Fitting a nanobody to a Salmonella fimbrial subunit

A binder for this site on a fimbrial subunit from Salmonella enterica faces a mixed chemical problem. The target's strands carry oily side chains along with backbone groups that need hydrogen bonds, while its loops carry acidic side chains that are comfortable in water. How should one small protein meet them all?

The target sequence: MTLQDEFASLFTAAGQTAGDKDFTIELENCDANVYSSVQARFEGTLDGTDATILKNEDDAENIGVQILDKSSTPMTFNDLQAWSAAVALTEGVTELSMPFTARYISTAVPVKSGTVDATATFYLQYN

The starting nanobody: EVQLVESGGGLVQAGGSLRLSCAASGSTLHYYRMRWYRQAPGKQRELVASINSKGKITYVDSVKGRFTISRDNAENTLYLQMNSLKPEDTAVYYCWDSDPGIVTILYWGQGTQVTVSS

Backbone model:
């Protein structure tokens, strides 16, 4: 995703967020008769010491990526206990969309425009 | 479900060469940033090489000068040319094409095994 000069200039200090974009993780073959909810945790390469910030793997600088769960809580990466807000499984449903939000976060200023590309993998827990 | 299919791995003597290929099964590559990863036994997956939509190429230091990433947009295929292979290059190799969104969520397929004997 390309971070344009006009958006890069909006960041005036480290720790500022912008560019919230919703996405889902789509689950199939859920068994709502056995389980009542599902949660996710994420792993990825961190930008630095803040475990909520994924490293940008492309040429925009001083910018990282966060993932928020449906409660707008930033996910802590690489933490076996840091589960997302639970998404309910309705009885009889075999498919589920788990909602998340990705956003930019500045790690220093000035933020340099360019391409932002971050990656994460996920793990599920059925409850 | 979109899967990328890696091929071209195998057993090779140290100093040898292999060319890995990556094609999308039933879909078109996005061309944002295409990547090769590898995972050696007992180690975490590491990025090996990437090429972005503007053709900017990045390599991990351990493969610079030996590996070459390229793509053929007409064939919709990503390649990794591996020369001067070393036993430490032994791993399962995976390719990825970036999601057009802000974050790419990785789910790993089978990959292609590269084994380098001394």
């Amino acid at each position: 995703m390309t971070l344009q000069d006009e958006f890069a200039s909006l960041f005036t200090a480290a720790g500022q967020t912008a560019g919230d974009k919703d996405f889902t993780i789509e689950l199939e073959n859920c068994d709502a008769n056995v389980y009542s909810s599902v949660q996710a945790r994420f792993e990825g390469t961190l930008d630095g010491t803040d475990a909520t910030i994924l490293k940008n793997e492309d040429d925009a600088e001083n910018i990282g990526v966060q993932i928020l769960d449906k409660s707008s809580t930033p996910m802590t990466f690489n933490d076996l206990q840091a589960w997302s807000a639970a998404v309910a499984l309705t009885e009889g449903v075999t498919e589920l969309s788990m909602p998340f939000t990705a956003r930019y976060i500045s790690t220093a200023v000035p933020v340099k425009s360019g391409t932002v590309d971050a990656t994460a993998t996920f793990y599920l827990q059925y409850n | 479900e979109v899967q990328l299919v890696e091929s071209g791995g195998g057993l090779v003597q140290a100093g040898g060469s292999l060319r890995l290929s990556c094609a999308a099964s039933g879909s078109t590559l996005h061309y944002y940033r295409m990547r090769w990863y590898r995972q050696a036994p007992g180690k975490q997956r590491e990025l090996v090489a990437s090429i972005n939509s503007k053709g900017k190429i990045t390599y991990v230091d351990s493969v610079k000068g030996r590996f070459t990433i390229s793509r053929d947009n007409a064939e919709n295929t990503l390649y990794l040319q591996m020369n001067s292979l070393k036993p430490e290059d032994t791993a399962v190799y995976y390719c990825w094409d970036s999601d057009p969104g802000i974050v790419t969520i990785l789910y790993w397929g089978q990959g292609t095994q590269v084994t380098v004997s001394s």

Nothing here is measured in a lab: structures and outcomes alike are computed predictions. Numbering runs sequentially along each chain, without an antibody scheme.

At the start, the binder's third binding loop, CDR3, pairs its backbone with target Ala118 and Ala120 and sets its own Ile102, Val103 and Ile105 against mostly hydrophobic residues. Binder Arg33 and Arg35, in CDR1, form salt bridges with target Asp117. Each variant is built on and compared with the best design so far, the baseline, and its swaps carry forward only if it improves on that design.

We begin with P100I+I102F, and the predicted verdict is an impaired binder. In the baseline, binder Pro100 grazes target Met1, while Ile102 nestles among target residues including Val65, Ala102 and Tyr104. The variant has no reliable bound position. A phenyl ring may fit that spot poorly, but either swap could be responsible.

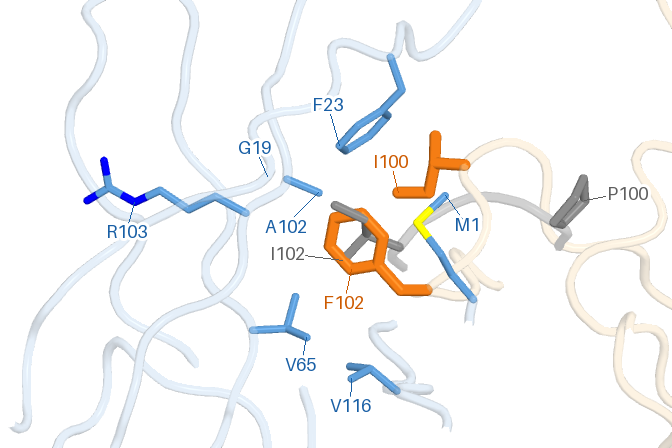
P100I+I102F near target Met1, Val65 and Ala102, with old side chains in gray, new ones in orange and target residues in blue. Dashes in these pictures mark polar contacts in a single prediction; only those that persist from model to model count as bonds in the text.

Next comes W96N+P100G+Y107V, predicted to bind more tightly than the baseline, which it replaces. These CDR3 positions hardly engage the target: 96 has no steady contact, 100 still grazes target Met1, and Val107 now brushes target Phe122. Nearby, binder Ile102 gains a backbone hydrogen bond with target Ala118, and binder Thr104 bonds to target Asp117, though some packing is lost. Together the swaps may let the loop settle better along the strand.

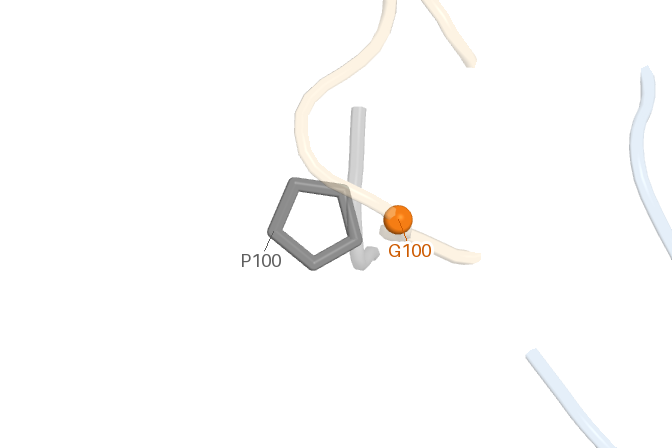
P100G, with no target residue close enough to draw.

R33H+V103L+I105V neither helps nor hurts predicted binding. Binder His33 trades arginine's salt bridges with target Asp58 and Asp117 for packing and a hydrogen bond to Asp117. The larger Leu103 additionally reaches target Ile67, Ala102 and Ala118, and Val105 keeps isoleucine's partners, target Phe23 and Phe122. Modest changes in aliphatic size appear tolerable here.

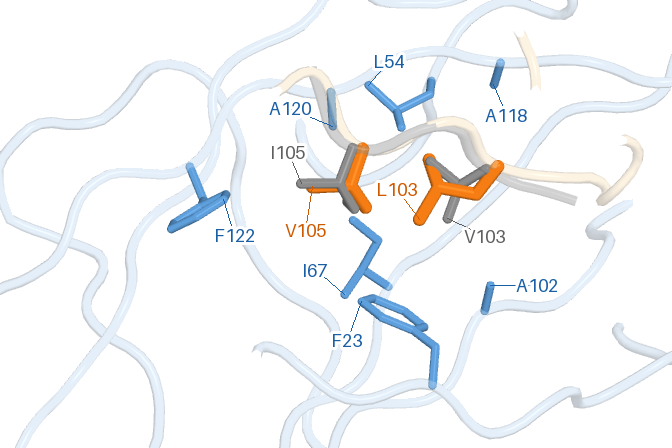
V103L+I105V among target Phe23, Ile67, Ala102 and Phe122.

The modelled grip of I102Y+V107W is looser than before. Binder Tyr102 keeps isoleucine's contacts and adds others, including a hydrogen bond to the backbone of target Gly19. Trp107 lies against target Ile25 and Phe122, where valine only brushed the latter. These added contacts do not explain the loss, though accommodating large rings may carry a cost.

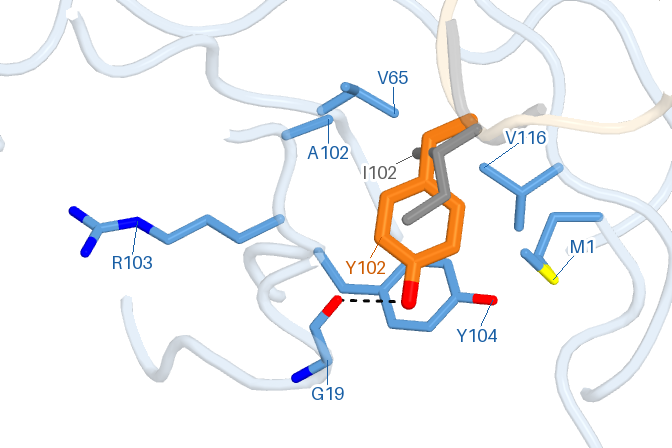
I102Y beside target Met1, Gly19, Val65 and Tyr104.

K56L+S98E+L106Q is expected to weaken the complex greatly, and no dependable pose emerges. Binder Lys56 and Ser98 originally skim target Asp59 and Asp117 respectively, while Leu106 rests on target Thr119 and Ala120. Removing a positive charge and adding a negative one near aspartates could cause repulsion, although polar glutamine may contribute too.

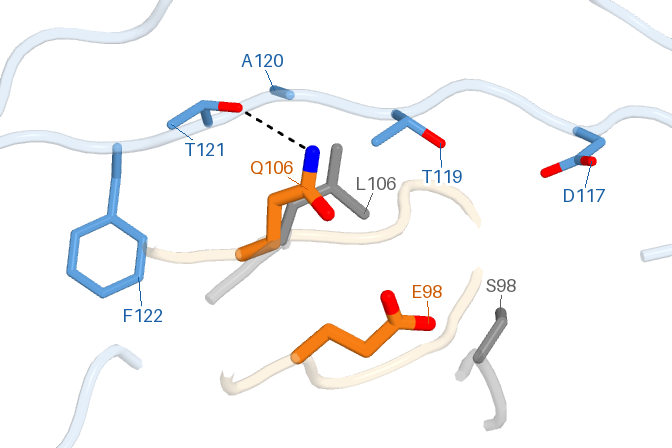
S98E+L106Q near target Asp117, Thr119 and Ala120.

For N52Y, the predicted verdict is an equivalent binder. This CDR2 asparagine just reaches target Asp58, and tyrosine extends that light touch to target Glu57 and Asp117. Binder Ile105 gains packing against target Phe42, but polar links disappear, including binder Arg33's salt bridge to target Asp58. Gains and losses may cancel.

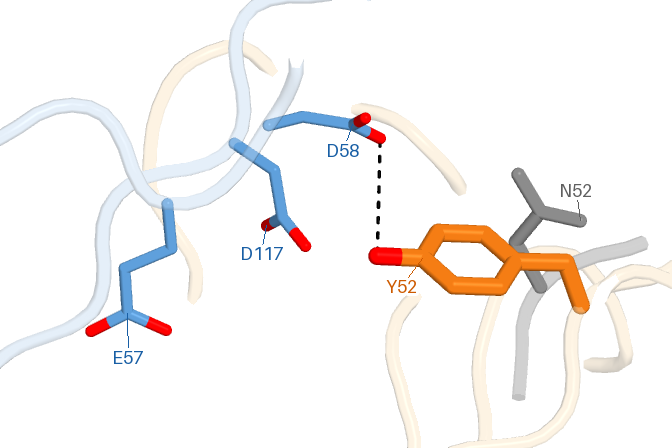
N52Y beside target Glu57, Asp58 and Asp117.

With R33F+K56M+I102K, the result is a far looser predicted binder that cannot be placed with confidence. Phenylalanine cannot reproduce binder Arg33's salt bridges, methionine removes a charge near target Asp59, and lysine brings one to the hydrophobic seat of binder Ile102. Burying that charge is a plausible cost, but it is not tested alone.

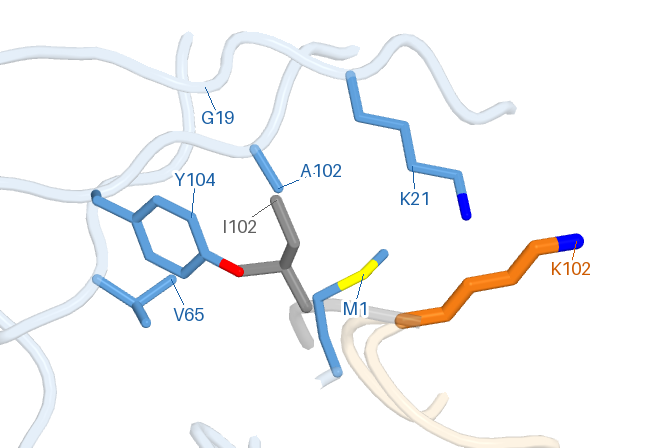
I102K laid onto the earlier design's pose, near target Met1, Val65 and Tyr104.

Y32L+I102T+V103A badly hurts computed binding and leaves the pose uncertain. Binder Tyr32 had hydrogen-bonded to the backbone of target Met1 and leaned on target Thr115. The CDR3 swaps shrink side chains that covered target Val65, Tyr104 and Phe23, so lost hydrophobic burial may be part of the trouble.

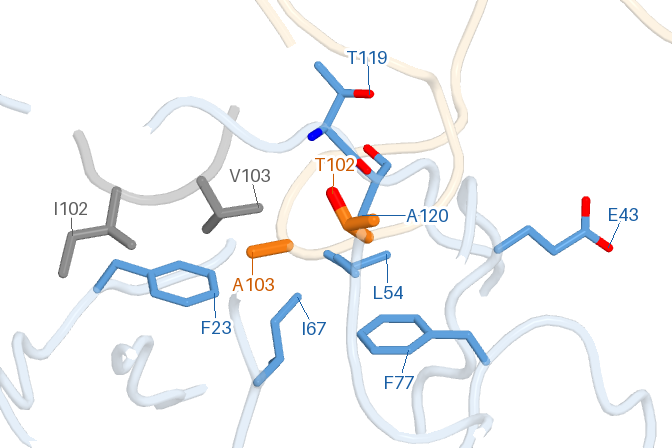
I102T+V103A laid onto the earlier design's pose, near target Phe23, Ile67 and Thr119.

The predicted grip of V103Q is far looser than before. Binder Val103 sits against target Phe23 and Thr119, and this swap alone leaves no convincing bound arrangement. Since leucine was tolerated in an earlier combination, polarity is a likelier cause than size: an amide would give up water for largely oily neighbors.

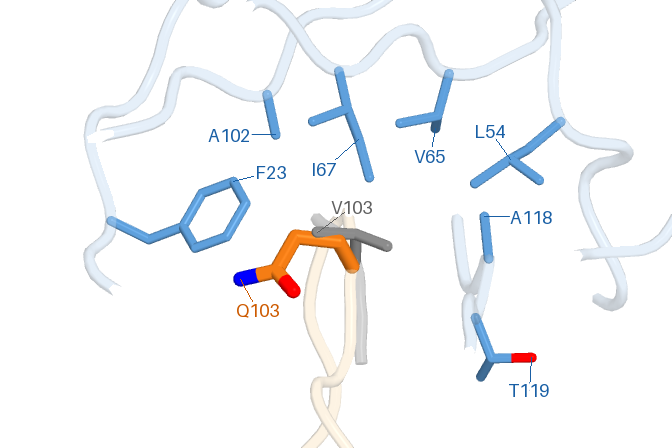
V103Q among target Phe23, Leu54, Ile67 and Thr119.

R33K+L106W is expected to strengthen the complex, and both swaps carry forward. Binder Lys33 preserves the salt bridges with target Asp58 and Asp117. Trp106 loses leucine's packing but keeps the backbone bond with target Ala120 and adds one to target Thr121. In the binder's framework, Tyr37 gains hydrogen bonds to target Glu57 and Thr119 as some other contacts fade, suggesting a shift in how the nanobody sits.

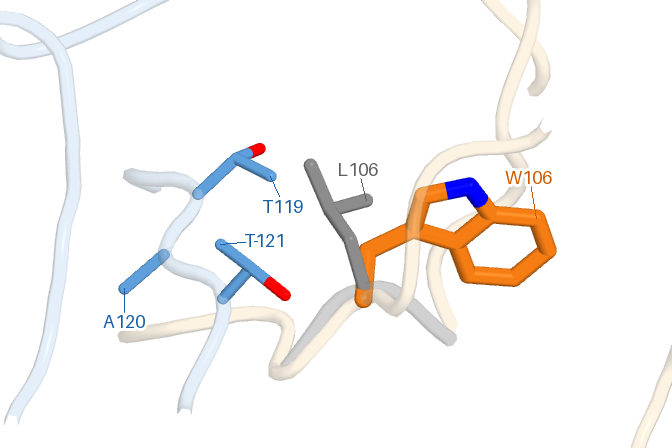
L106W alongside target Thr119, Ala120 and Thr121.

For H30S+K33G+N52L+G101N, the predicted verdict is an improved binder, and it becomes the baseline. Binder position 30 stays out of contact, and Asn101 adds only a light touch on target Lys21. Gly33 gives up lysine's salt bridges, yet Leu52 now rests against target Asp58, binder Ser53 bonds to that aspartate through its backbone, and binder Arg35 engages target Glu57. Removing the long lysine may let its neighbors approach the acidic loop.

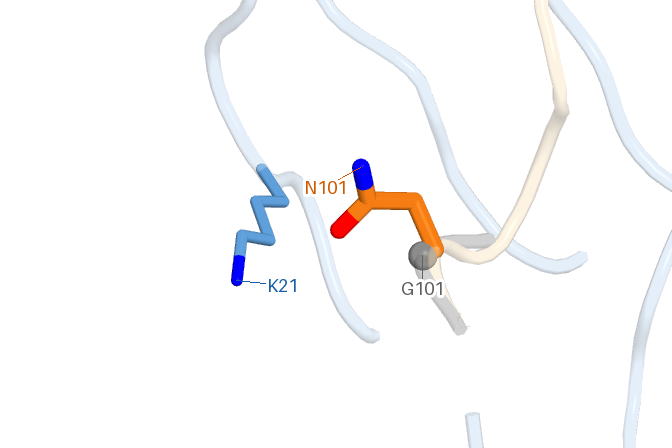
G101N near target Lys21.

Now I57L is under evaluation, and it is predicted to bind more tightly than the baseline, so it is kept. Neither isoleucine nor leucine at this CDR2 position makes steady contact with the target. The gain belongs to this swap, but the contacts do not explain it.

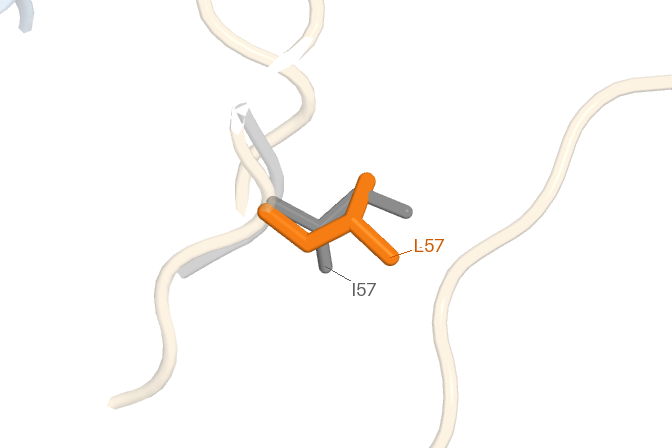
I57L, with no target residue near enough to show.

Y31D neither helps nor hurts modelled binding and is set aside. This CDR1 position has no lasting target contact as either tyrosine or aspartate, which may be why so large a chemical change matters so little.

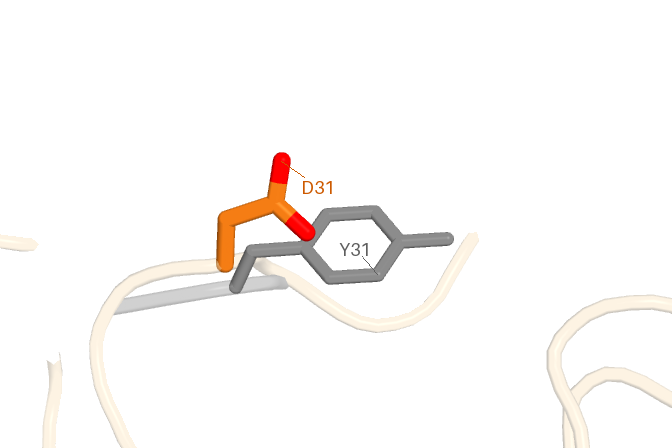
Y31D, with no target residue within drawing range.

The computed grip of L52I+G100T+V107I is far looser, with no trustworthy pose. In the baseline, binder Leu52 rests on target Asp58, Gly100 pairs its backbone with target Met1, and Val107 skims target Thr121 and Phe122. Glycine permits backbone angles that threonine resists, so the loop may lose a useful shape, though the other swaps cannot be excluded.

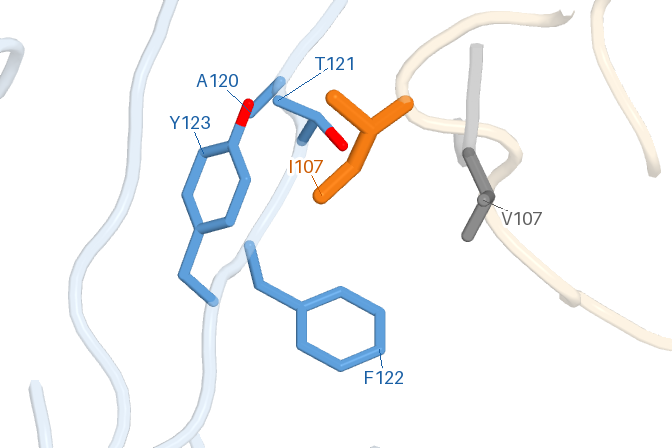
V107I laid onto the earlier design's pose, near target Thr121 and Phe122.

R35Y+L52V+T104V is expected to weaken the complex severely, and its placement is unresolved. Tyrosine cannot replace binder Arg35's salt bridges with target Glu57, Asp58 and Asp117, a likely cost. Val52 also shortens the side chain that met target Asp58, and Val104 removes a hydroxyl from a residue whose backbone pairs with the target strand.

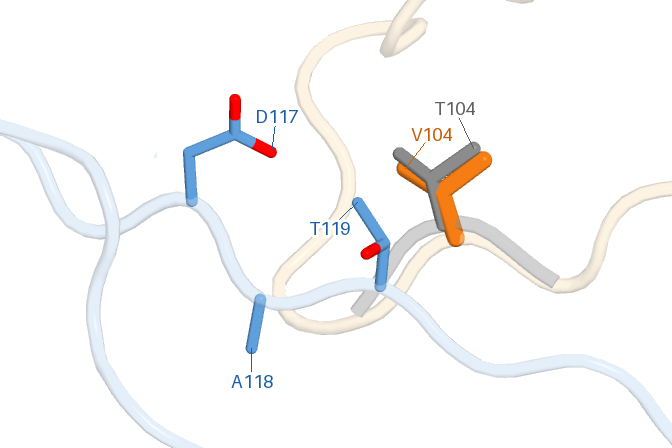
T104V beside target Asp117, Ala118 and Thr119.

For Y31D+M34T+S53L, the predicted verdict is an improved binder, and all three swaps stay. Binder positions 31 and 34 make no steady contact before or after. Leu53 keeps the backbone bond to target Asp58 and exchanges serine's side-chain hydrogen bonds for packing against target Thr115, while binder Arg35 loses its salt bridge to target Glu57. Y31D was neutral alone, which points toward the other swaps or the combination.

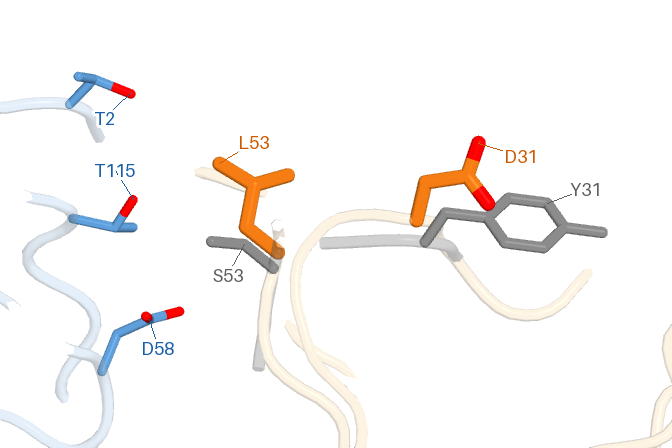
Y31D+S53L with target Thr2, Asp58 and Thr115.

G33D+L52K+V107L yields a far looser predicted binder than the baseline. Binder Lys52 replaces packing on target Asp58 with a salt bridge, and Leu107 makes fuller contact with target Phe122. However, Asp33 puts negative charge beside target Asp58 and Asp117, where glycine hardly touched, and binder Arg35 loses its hold on target Glu57 and Asp58. Repulsion plausibly outweighs the new contacts.

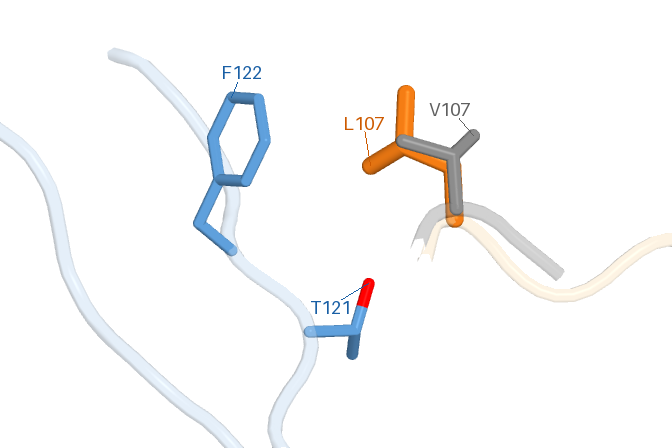
V107L next to target Thr121 and Phe122.

The best design is therefore the baseline reached with Y31D+M34T+S53L. It has a confidently modelled interface and is predicted to bind far better than the start, from which it differs by H30S+Y31D+R33G+M34T+N52L+S53L+I57L+W96N+P100G+G101N+L106W+Y107V.

Its sequence: EVQLVESGGGLVQAGGSLRLSCAASGSTLSDYGTRWYRQAPGKQRELVASILLKGKLTYVDSVKGRFTISRDNAENTLYLQMNSLKPEDTAVYYCNDSDGNIVTIWVWGQGTQVTVSS

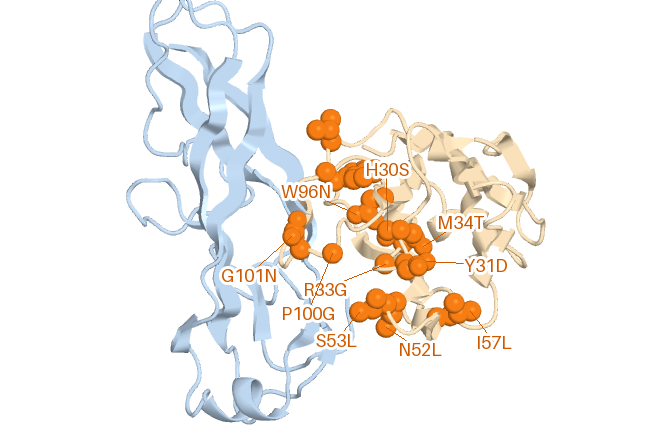
The whole final complex, with the target in pale blue, the binder in pale orange and side chains that differ from the start as orange spheres.

The predictions favor a CDR3 that lies along the target like an extra strand, with binder positions 102, 104 and 106 pairing their backbones with target Ala118 and Ala120. Aliphatic side chains anchor it: isoleucine at 102 against target Val65 and Tyr104, valine or leucine at 103 near target Ile67, and isoleucine or valine at 105 against target Phe23 and Phe122. At the target's acidic loops, they favor binder Arg35 for salt bridges and Tyr37 for hydrogen bonds. Glycines at binder 33 and 100, leucines at 52 and 53, and tryptophan at 106 also suit the model, though each arrived with other swaps.

The clearest thing to avoid is a polar side chain like glutamine at binder 103. Combined swaps also argue against aromatic, polar or charged replacements for binder Ile102, against losing Arg35, and against acidic residues at binder 33 or 98, where they would face the target's own aspartates.